Engineer: What is the target, and where is the site?

Analyst: It is a nitrite/sulphite reductase 4Fe-4S domain-containing protein from Thermodesulfobacteriota, possibly just one domain. The site spans a strand, neighbouring loops and helical surfaces. Every structure and binding effect here comes from computation, not measurement.

Engineer: The target sequence is: MCPGGIGELVLDGPLPYKVKVGISGCRICCCESLMRDIGLIAEKNGWRLSFGGNAASKPKVGELVADRLSDDEAVELIRKTLNYYLKTAKYNTRSARFMERFGIDELRKNVLE

The starting binder, a nanobody numbered sequentially along its chain, is: EVKLVESGGGLVQPGGSLRLSCAASGSTHSIDILGWYRQTPGKQRDLVADISILGNAIYGDSVKGRFTISRDNTKNTVYLQMNSLKPEDTAVYYCYGRDFNGRPYWGQGTQVTVSS

The predicted pose of the binder on its target:
Amino acid sequence: MCPGGIGELVLDGPLPYKVKVGISGCRICCCESLMRDIGLIAEKNGWRLSFGGNAASKPKVGELVADRLSDDEAVELIRKTLNYYLKTAKYNTRSARFMERFGIDELRKNVLE
Amino acid sequence: EVKLVESGGGLVQPGGSLRLSCAASGSTHSIDILGWYRQTPGKQRDLVADISILGNAIYGDSVKGRFTISRDNTKNTVYLQMNSLKPEDTAVYYCYGRDFNGRPYWGQGTQVTVSS
Repeated sequence: MCPGGIGELVLDGPLPYKVKVGISGCRICCCESLMRDIGLIAEKNGWRLSFGGNAASKPKVGELVADRLSDDEAVELIRKTLNYYLKTAKYNTRSARFMERFGIDELRKNVLE
Repeated sequence: EVKLVESGGGLVQPGGSLRLSCAASGSTHSIDILGWYRQTPGKQRDLVADISILGNAIYGDSVKGRFTISRDNTKNTVYLQMNSLKPEDTAVYYCYGRDFNGRPYWGQGTQVTVSS
């Protein structure tokens, strides 16, 4: 079941590239979700959100933004993550390439504070 | 490497209150979860409470409504306000941290004793 409000997200501008969202209810079966730009995995104590995955010719596993998220926290953190991405990335840059340059520590600094 | 240092333990009468503090130092940007476990002799450490970087708290059943966890991310410090203390709350309280890779960190422990 998706956290409510993902389909209703309002962003500060256009995305620099397409963003695919994957949602999994099981950590063991979550490989496809981790390969999406935005990945959500249901865990015992909430959602685990990853960013920067890529399933295409240069596969990359998304990096953990945060876990232990309620439905509302997950939706809001996706919004903050995508707003940071659209504000910071050059046009036509996939999230995976963006994360290779900027890194997970910089992302967390800008979206978790 | 992360280091966790607890303070605030001590002796208190039943019905009293204590406030525990735990300061995290070192590579603290990597710490996702901060919290408290407690242990009595011969038993495993039990979750008292923990709190995510976004403020989402989880409490053990025996402390709900009596204990409040809070976190100051600018000071990398977690606090546990313990009210309405009972003799069964007597334990060594350990600060607990977990980084974003799932690696746990433990403090040295602080004794809380609730006795007449």

Does leucine in place of the binder's Asp32, in CDR1, favour binding or disfavour it?

Analyst: The prediction strongly favours it. Aspartate sits near the target's like-charged Asp67, whereas leucine nestles against Ala66 and Asp67. The binder's Phe100 also reaches Ala66. Trading repulsion for nonpolar contact probably explains the gain. This mutant becomes the parent sequence, the design subsequent replacements build on.

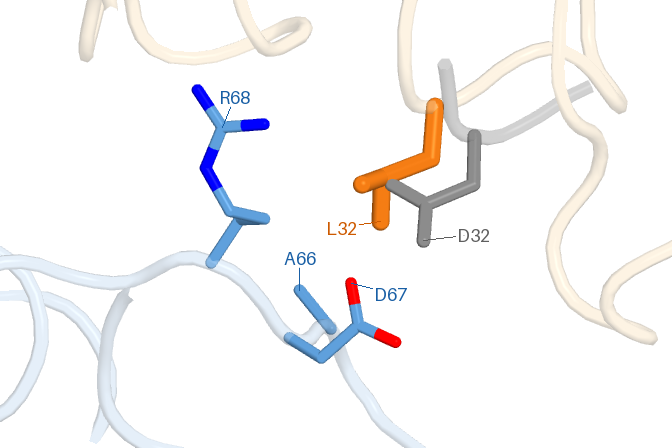
Leucine in place of Asp32 beside target Ala66, Asp67 and Arg68, with old side chains gray, new ones orange and target residues blue. In every panel, a dashed line is a polar contact in that particular model; only those that persist from model to model count as bonds in the text.

Engineer: Is isoleucine in place of Phe100, in CDR3, an improvement?

Analyst: No, a large predicted step backward. Phenylalanine covers the target's Leu64, Ala66, Arg108 and Leu112; isoleucine keeps only Leu64 and Arg108. The smaller side chain seems unable to span this patch.

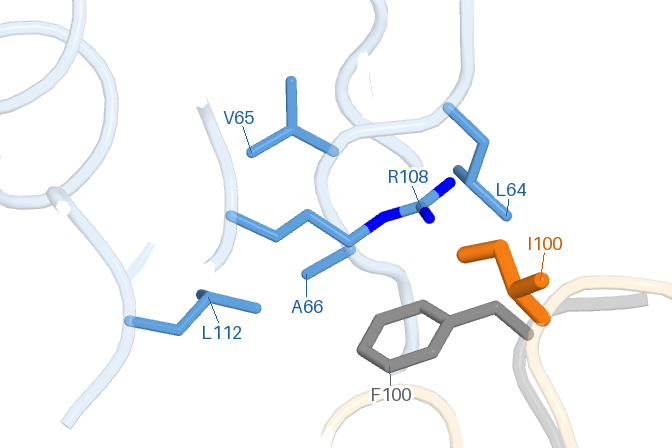
Isoleucine in place of Phe100, with target Leu64, Ala66, Arg108 and Leu112.

Engineer: With valine in place of Ile58, in CDR2, is the binder stronger or weaker?

Analyst: Neither; it is predicted to be comparable. Both residues rest against the target's Asn45 and Arg68, so the extra carbon looks dispensable. The parent keeps isoleucine.

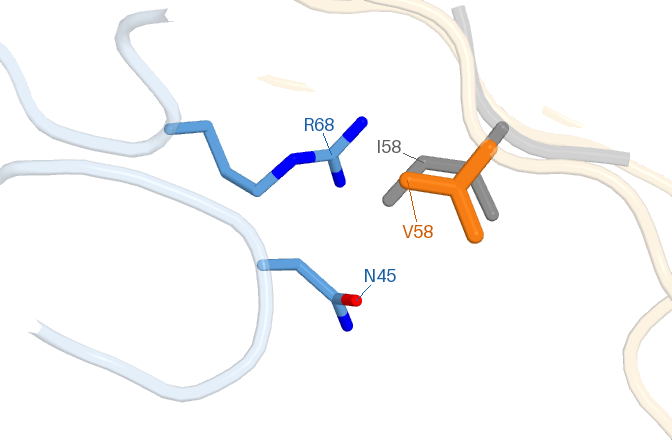
Valine in place of Ile58, with target Asn45 and Arg68.

Engineer: Assume arginine in place of Gly55 and isoleucine in place of Asn56, both in CDR2. Does binding drop?

Analyst: Yes, it is predicted to drop steeply, with no reliable bound arrangement. In the parent, Gly55 grazes the target's Glu73 and Asn56 hydrogen-bonds with Arg68. Lost loop flexibility or lost polar contact could be responsible.

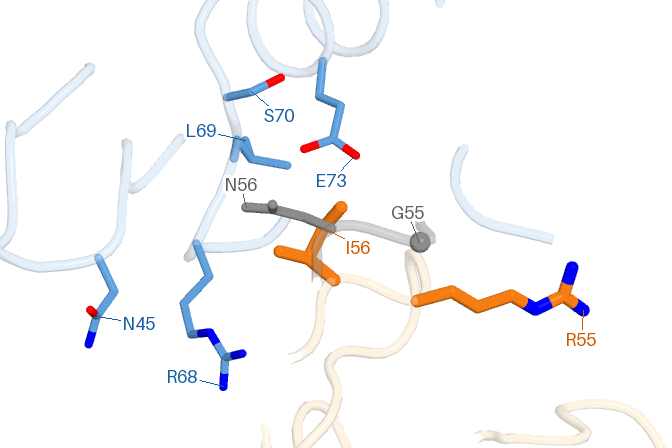
Arginine in place of Gly55 and isoleucine in place of Asn56, with target Arg68 and Glu73.

Engineer: How do glycine in place of Ser52, in CDR2, and lysine in place of Pro104, in CDR3, change engagement?

Analyst: They strengthen predicted engagement. Position 52 only brushes the target's Arg68 either way, and 104 makes no lasting contact. Elsewhere, binder Ile53 gains target Leu112, Leu54 gains Leu69, and Asn56 bonds to Asn45's backbone, while Phe100 loses Ala66. CDR2 may settle better, but neither replacement can be credited alone. Both enter the parent.

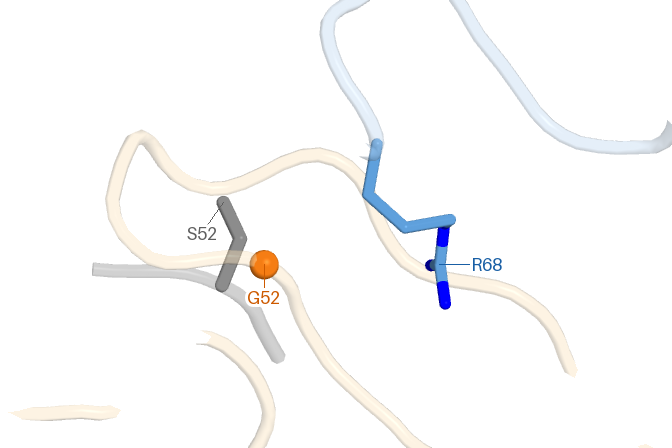
Glycine in place of Ser52, with target Arg68.

Engineer: Do leucine in place of Ile53, in CDR2, and glutamate in place of Arg98, in CDR3, favour binding?

Analyst: They heavily disfavour it in the prediction, leaving no dependable placement. The parent's Ile53 touches the target's Leu112, and Arg98 forms a salt bridge with Asp67. Glutamate would face that acid with a like charge, a plausible cause, though leucine may contribute.

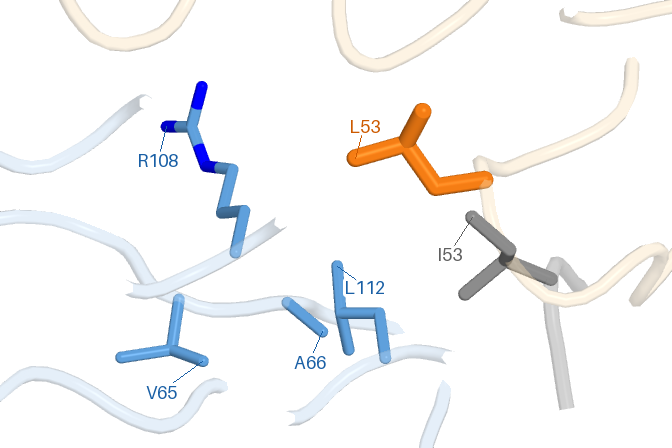
Leucine in place of Ile53, with target Arg108 and Leu112.

Engineer: Is the mutant with lysine in place of Leu32 and leucine in place of Ile58 an improvement?

Analyst: No, it is predicted to be far worse. Lysine gains a salt bridge to the target's Asp67 but gives up Ala66. Leu58 still meets Asn45 and Arg68, while CDR2 loses contacts with Ser70 and Glu73. Whichever replacement is responsible, a new salt bridge does not guarantee a gain.

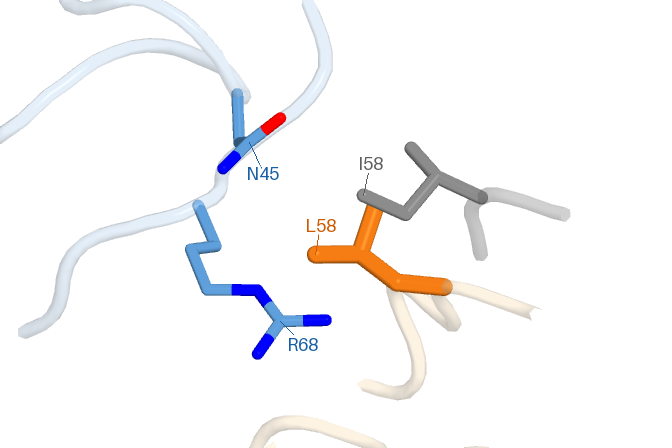
Leucine in place of Ile58, with target Asn45 and Arg68.

Engineer: With glycine in place of Leu32 and methionine in place of Gly55, stronger or weaker?

Analyst: Much weaker, as modelled. Glycine loses leucine's contact with the target's Ala66, and methionine, like the glycine before it, merely skims Glu73. Binder Asn56 also leaves target Ser70. Lost nonpolar contact may matter, although the two effects cannot be separated.

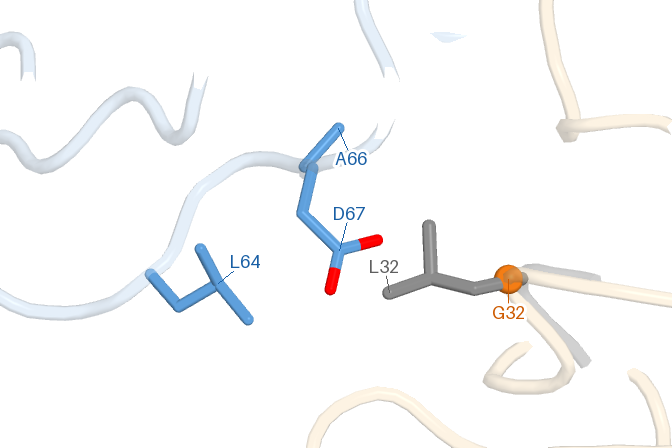
Glycine in place of Leu32, with target Leu64, Ala66 and Asp67.

Engineer: Assume arginine in place of Leu32 and glutamine in place of Gly52. Does binding drop?

Analyst: Yes, a sharp fall is predicted, and the binder's position becomes uncertain. Arginine replaces the nonpolar partner of the target's Ala66, while glutamine adds bulk near Arg68. Either might disturb the fit.

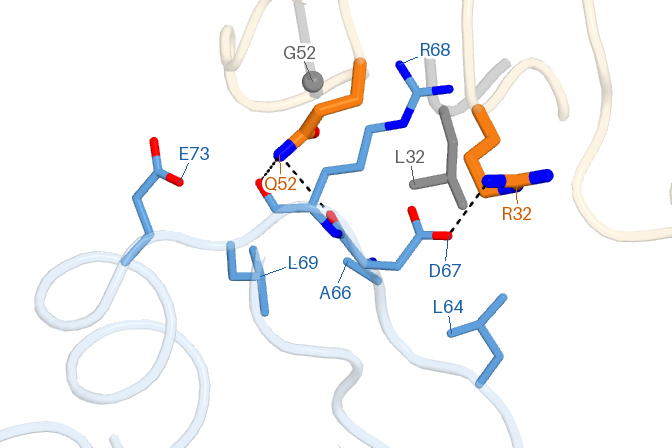
Arginine in place of Leu32 and glutamine in place of Gly52, with target Ala66, Asp67 and Arg68.

Engineer: How do leucine in place of Ile51, in CDR2, and glutamate in place of Arg98 change engagement?

Analyst: They greatly weaken predicted engagement, with no trustworthy complex. Ile51 hardly meets the target's Arg68, so suspicion falls again on reversing the charge opposite Asp67, though that replacement is not isolated.

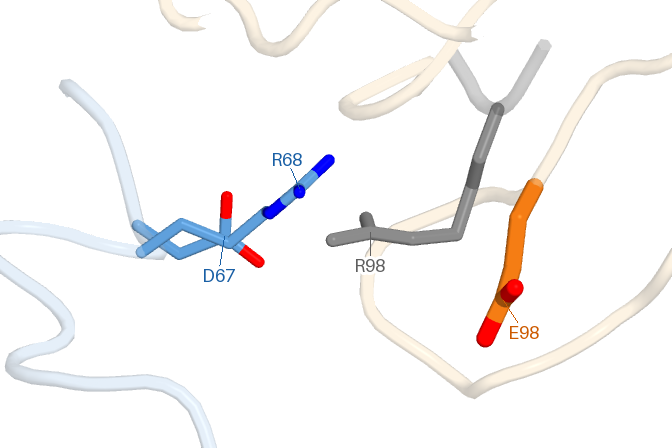
Glutamate in place of Arg98, with target Asp67 and Arg68.

Engineer: Do isoleucine in place of Leu54, in CDR2, and leucine in place of Arg98 favour binding?

Analyst: The prediction strongly disfavours them and finds no convincing fit. The parent's Leu54 lies against the target's Leu69, Glu73 and Leu112, where different branching might fit poorly. Leucine at 98 cannot form the Asp67 salt bridge, so losing it may hurt even without repulsion.

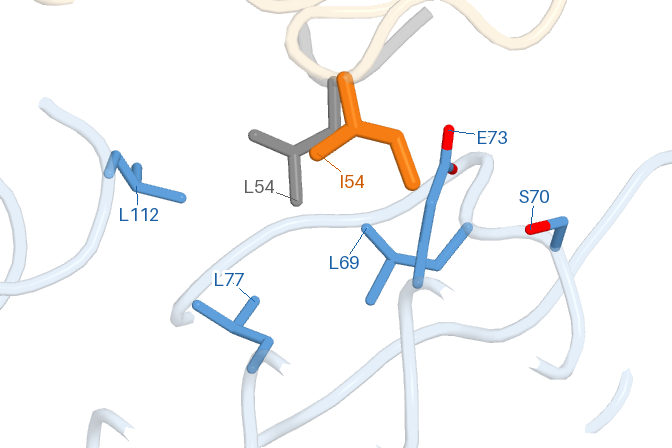
Isoleucine in place of Leu54, overlaid on the parent's pose, with target Leu69, Glu73 and Leu112.

Engineer: Is the mutant with glutamine in place of Leu54 and tyrosine in place of Phe100 an improvement?

Analyst: No, a major predicted setback, without a settled binding mode. Both original side chains touch the target's Leu112, and both replacements bring polar groups, which may be costly to bury there.

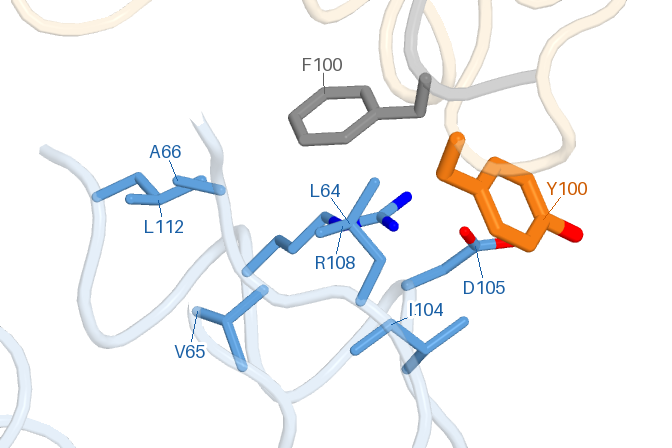
Tyrosine in place of Phe100, with target Leu64, Arg108 and Leu112.

Engineer: With phenylalanine in place of His29, in CDR1, and glutamate in place of Asp50, in CDR2, stronger or weaker?

Analyst: Stronger, by prediction. Histidine has no stable contact, whereas phenylalanine lies against the target's Arg108, Lys109 and Leu112. Glutamate preserves aspartate's salt bridge to Arg68, although that target residue loses some contact with binder Asn56 and Ile58 and now sits near the like-charged Arg98. The ring's new contacts plausibly help, but the replacements come as a pair. Both join the parent.

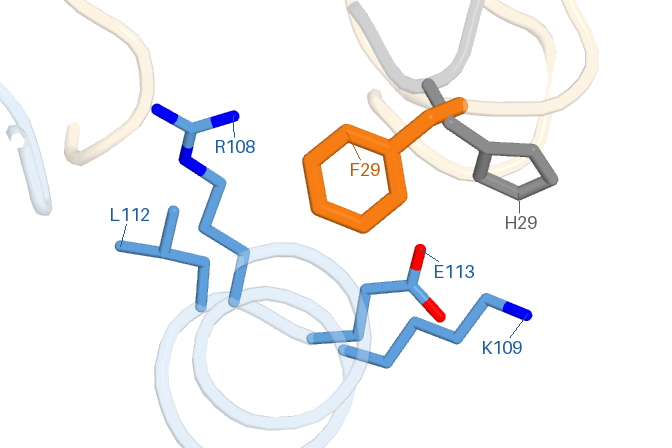
Phenylalanine in place of His29, with target Arg108, Lys109 and Leu112.

Engineer: Assume serine in place of Asn56. Does binding drop?

Analyst: No, it is predicted to stay level. Asparagine hydrogen-bonds to the target's Asn45 and Arg68 backbones and touches Ser70. Serine gives those up, keeps the backbone bond to Glu73 and adds a side-chain bond there, which may compensate. The parent retains asparagine.

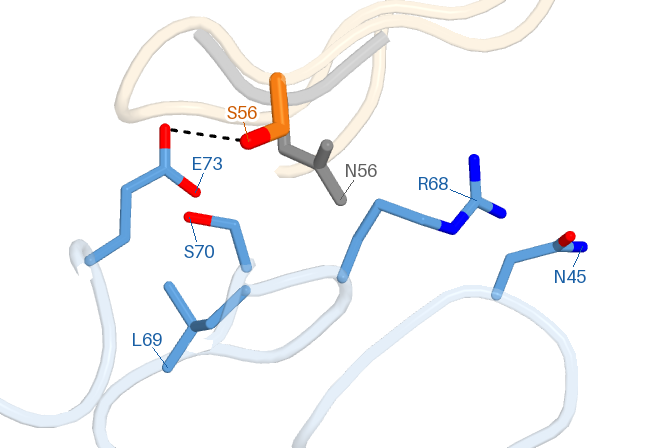
Serine in place of Asn56, with target Asn45, Arg68, Ser70 and Glu73.

Engineer: How do glutamine in place of Ile33, in CDR1, and isoleucine in place of Gly55 change engagement?

Analyst: Predicted engagement weakens severely, and no credible arrangement emerges. Ile33 normally leans on the target's Arg68, a contact glutamine may serve poorly. Isoleucine could also strain the loop near Glu73.

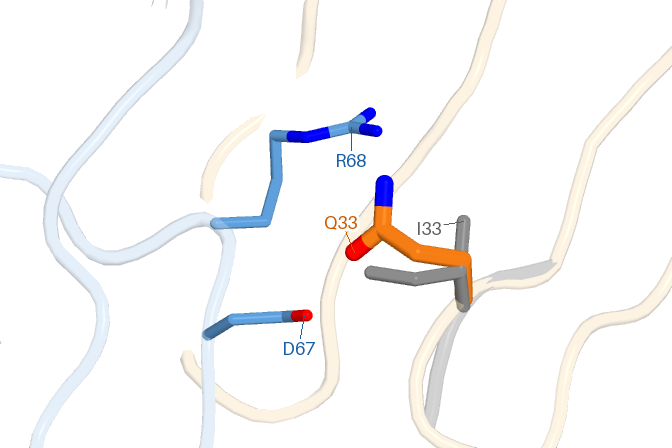
Glutamine in place of Ile33, overlaid on the parent's pose, with target Asp67 and Arg68.

Engineer: Do serine in place of Ile33 and proline in place of Arg98 favour binding?

Analyst: They are strongly disfavoured in the prediction, with the placement unresolved. Serine offers little nonpolar surface to the target's Arg68, while proline removes the charge partnering Asp67 and may distort CDR3.

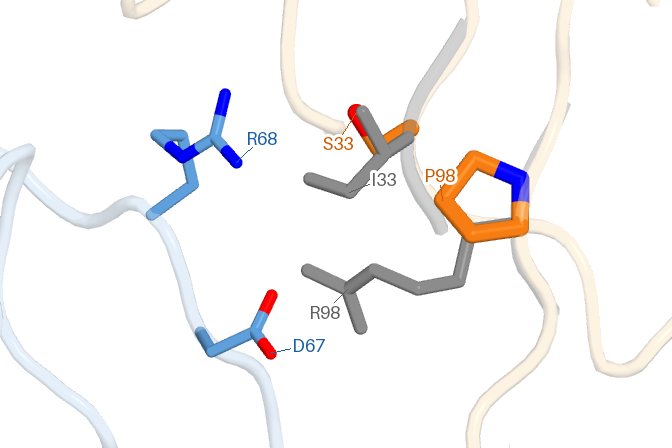
Serine in place of Ile33 and proline in place of Arg98, overlaid on the parent's pose, with target Asp67 and Arg68.

Engineer: Is aspartate in place of Phe29 an improvement?

Analyst: No, it is predicted to be far worse, with no reliable complex. An acid might seem suited to the target's Arg108 and Lys109, but the ring probably exploits their long hydrocarbon stems, together with Leu112.

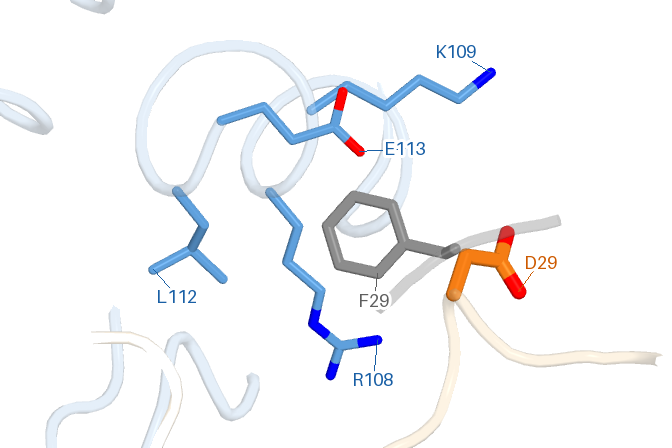
Aspartate in place of Phe29, overlaid on the parent's pose, with target Arg108, Lys109 and Leu112.

Engineer: With serine in place of Phe29 and asparagine in place of Phe100, stronger or weaker?

Analyst: Far weaker in the prediction, again without a believable fit. Both rings cover the target's Arg108 and Leu112, and small polar side chains presumably cannot substitute.

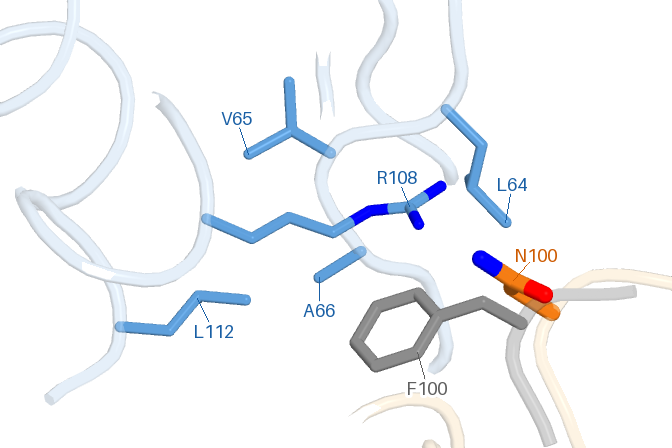
Asparagine in place of Phe100, overlaid on the parent's pose, with target Leu64, Arg108 and Leu112.

Engineer: Which design is best overall?

Analyst: The one with Phe29, Leu32, Glu50, Gly52 and Lys104. It is predicted to bind far better than the start, with a confidently modelled interface.

Its sequence is: EVKLVESGGGLVQPGGSLRLSCAASGSTFSILILGWYRQTPGKQRDLVAEIGILGNAIYGDSVKGRFTISRDNTKNTVYLQMNSLKPEDTAVYYCYGRDFNGRKYWGQGTQVTVSS

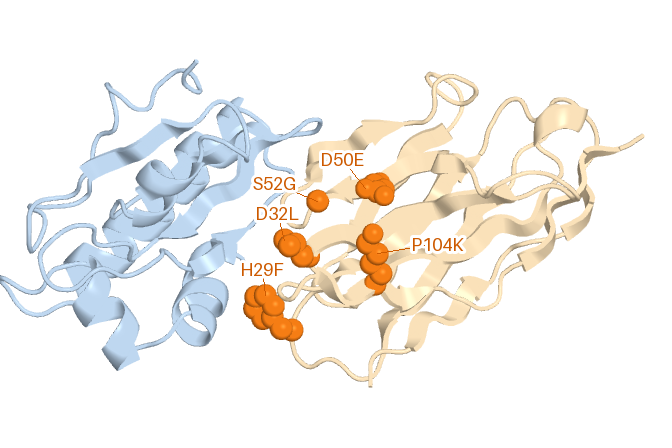
The final complex, with the target pale blue, the binder pale orange and side chains differing from the start as orange spheres.

Engineer: So what does this target want from a binder?

Analyst: The predictions favour nonpolar cover around the target's Leu112, from binder Phe29, Phe100, Ile53 and Leu54, with the rings also lying along target Arg108. They favour leucine at 32 against target Ala66 and Asp67, and isoleucine at 33 against Arg68. Complementary charges complete the site: binder Arg98 for target Asp67, and an acid at 50 for Arg68. Position 56 accepts asparagine or serine, and 58 isoleucine or valine.

They argue against aspartate at 29 or 32 and isoleucine at 100. Less certainly, since the evidence comes from paired replacements, they discourage losing Arg98, adding bulk at Gly52 or Gly55, and making the nonpolar contacts polar.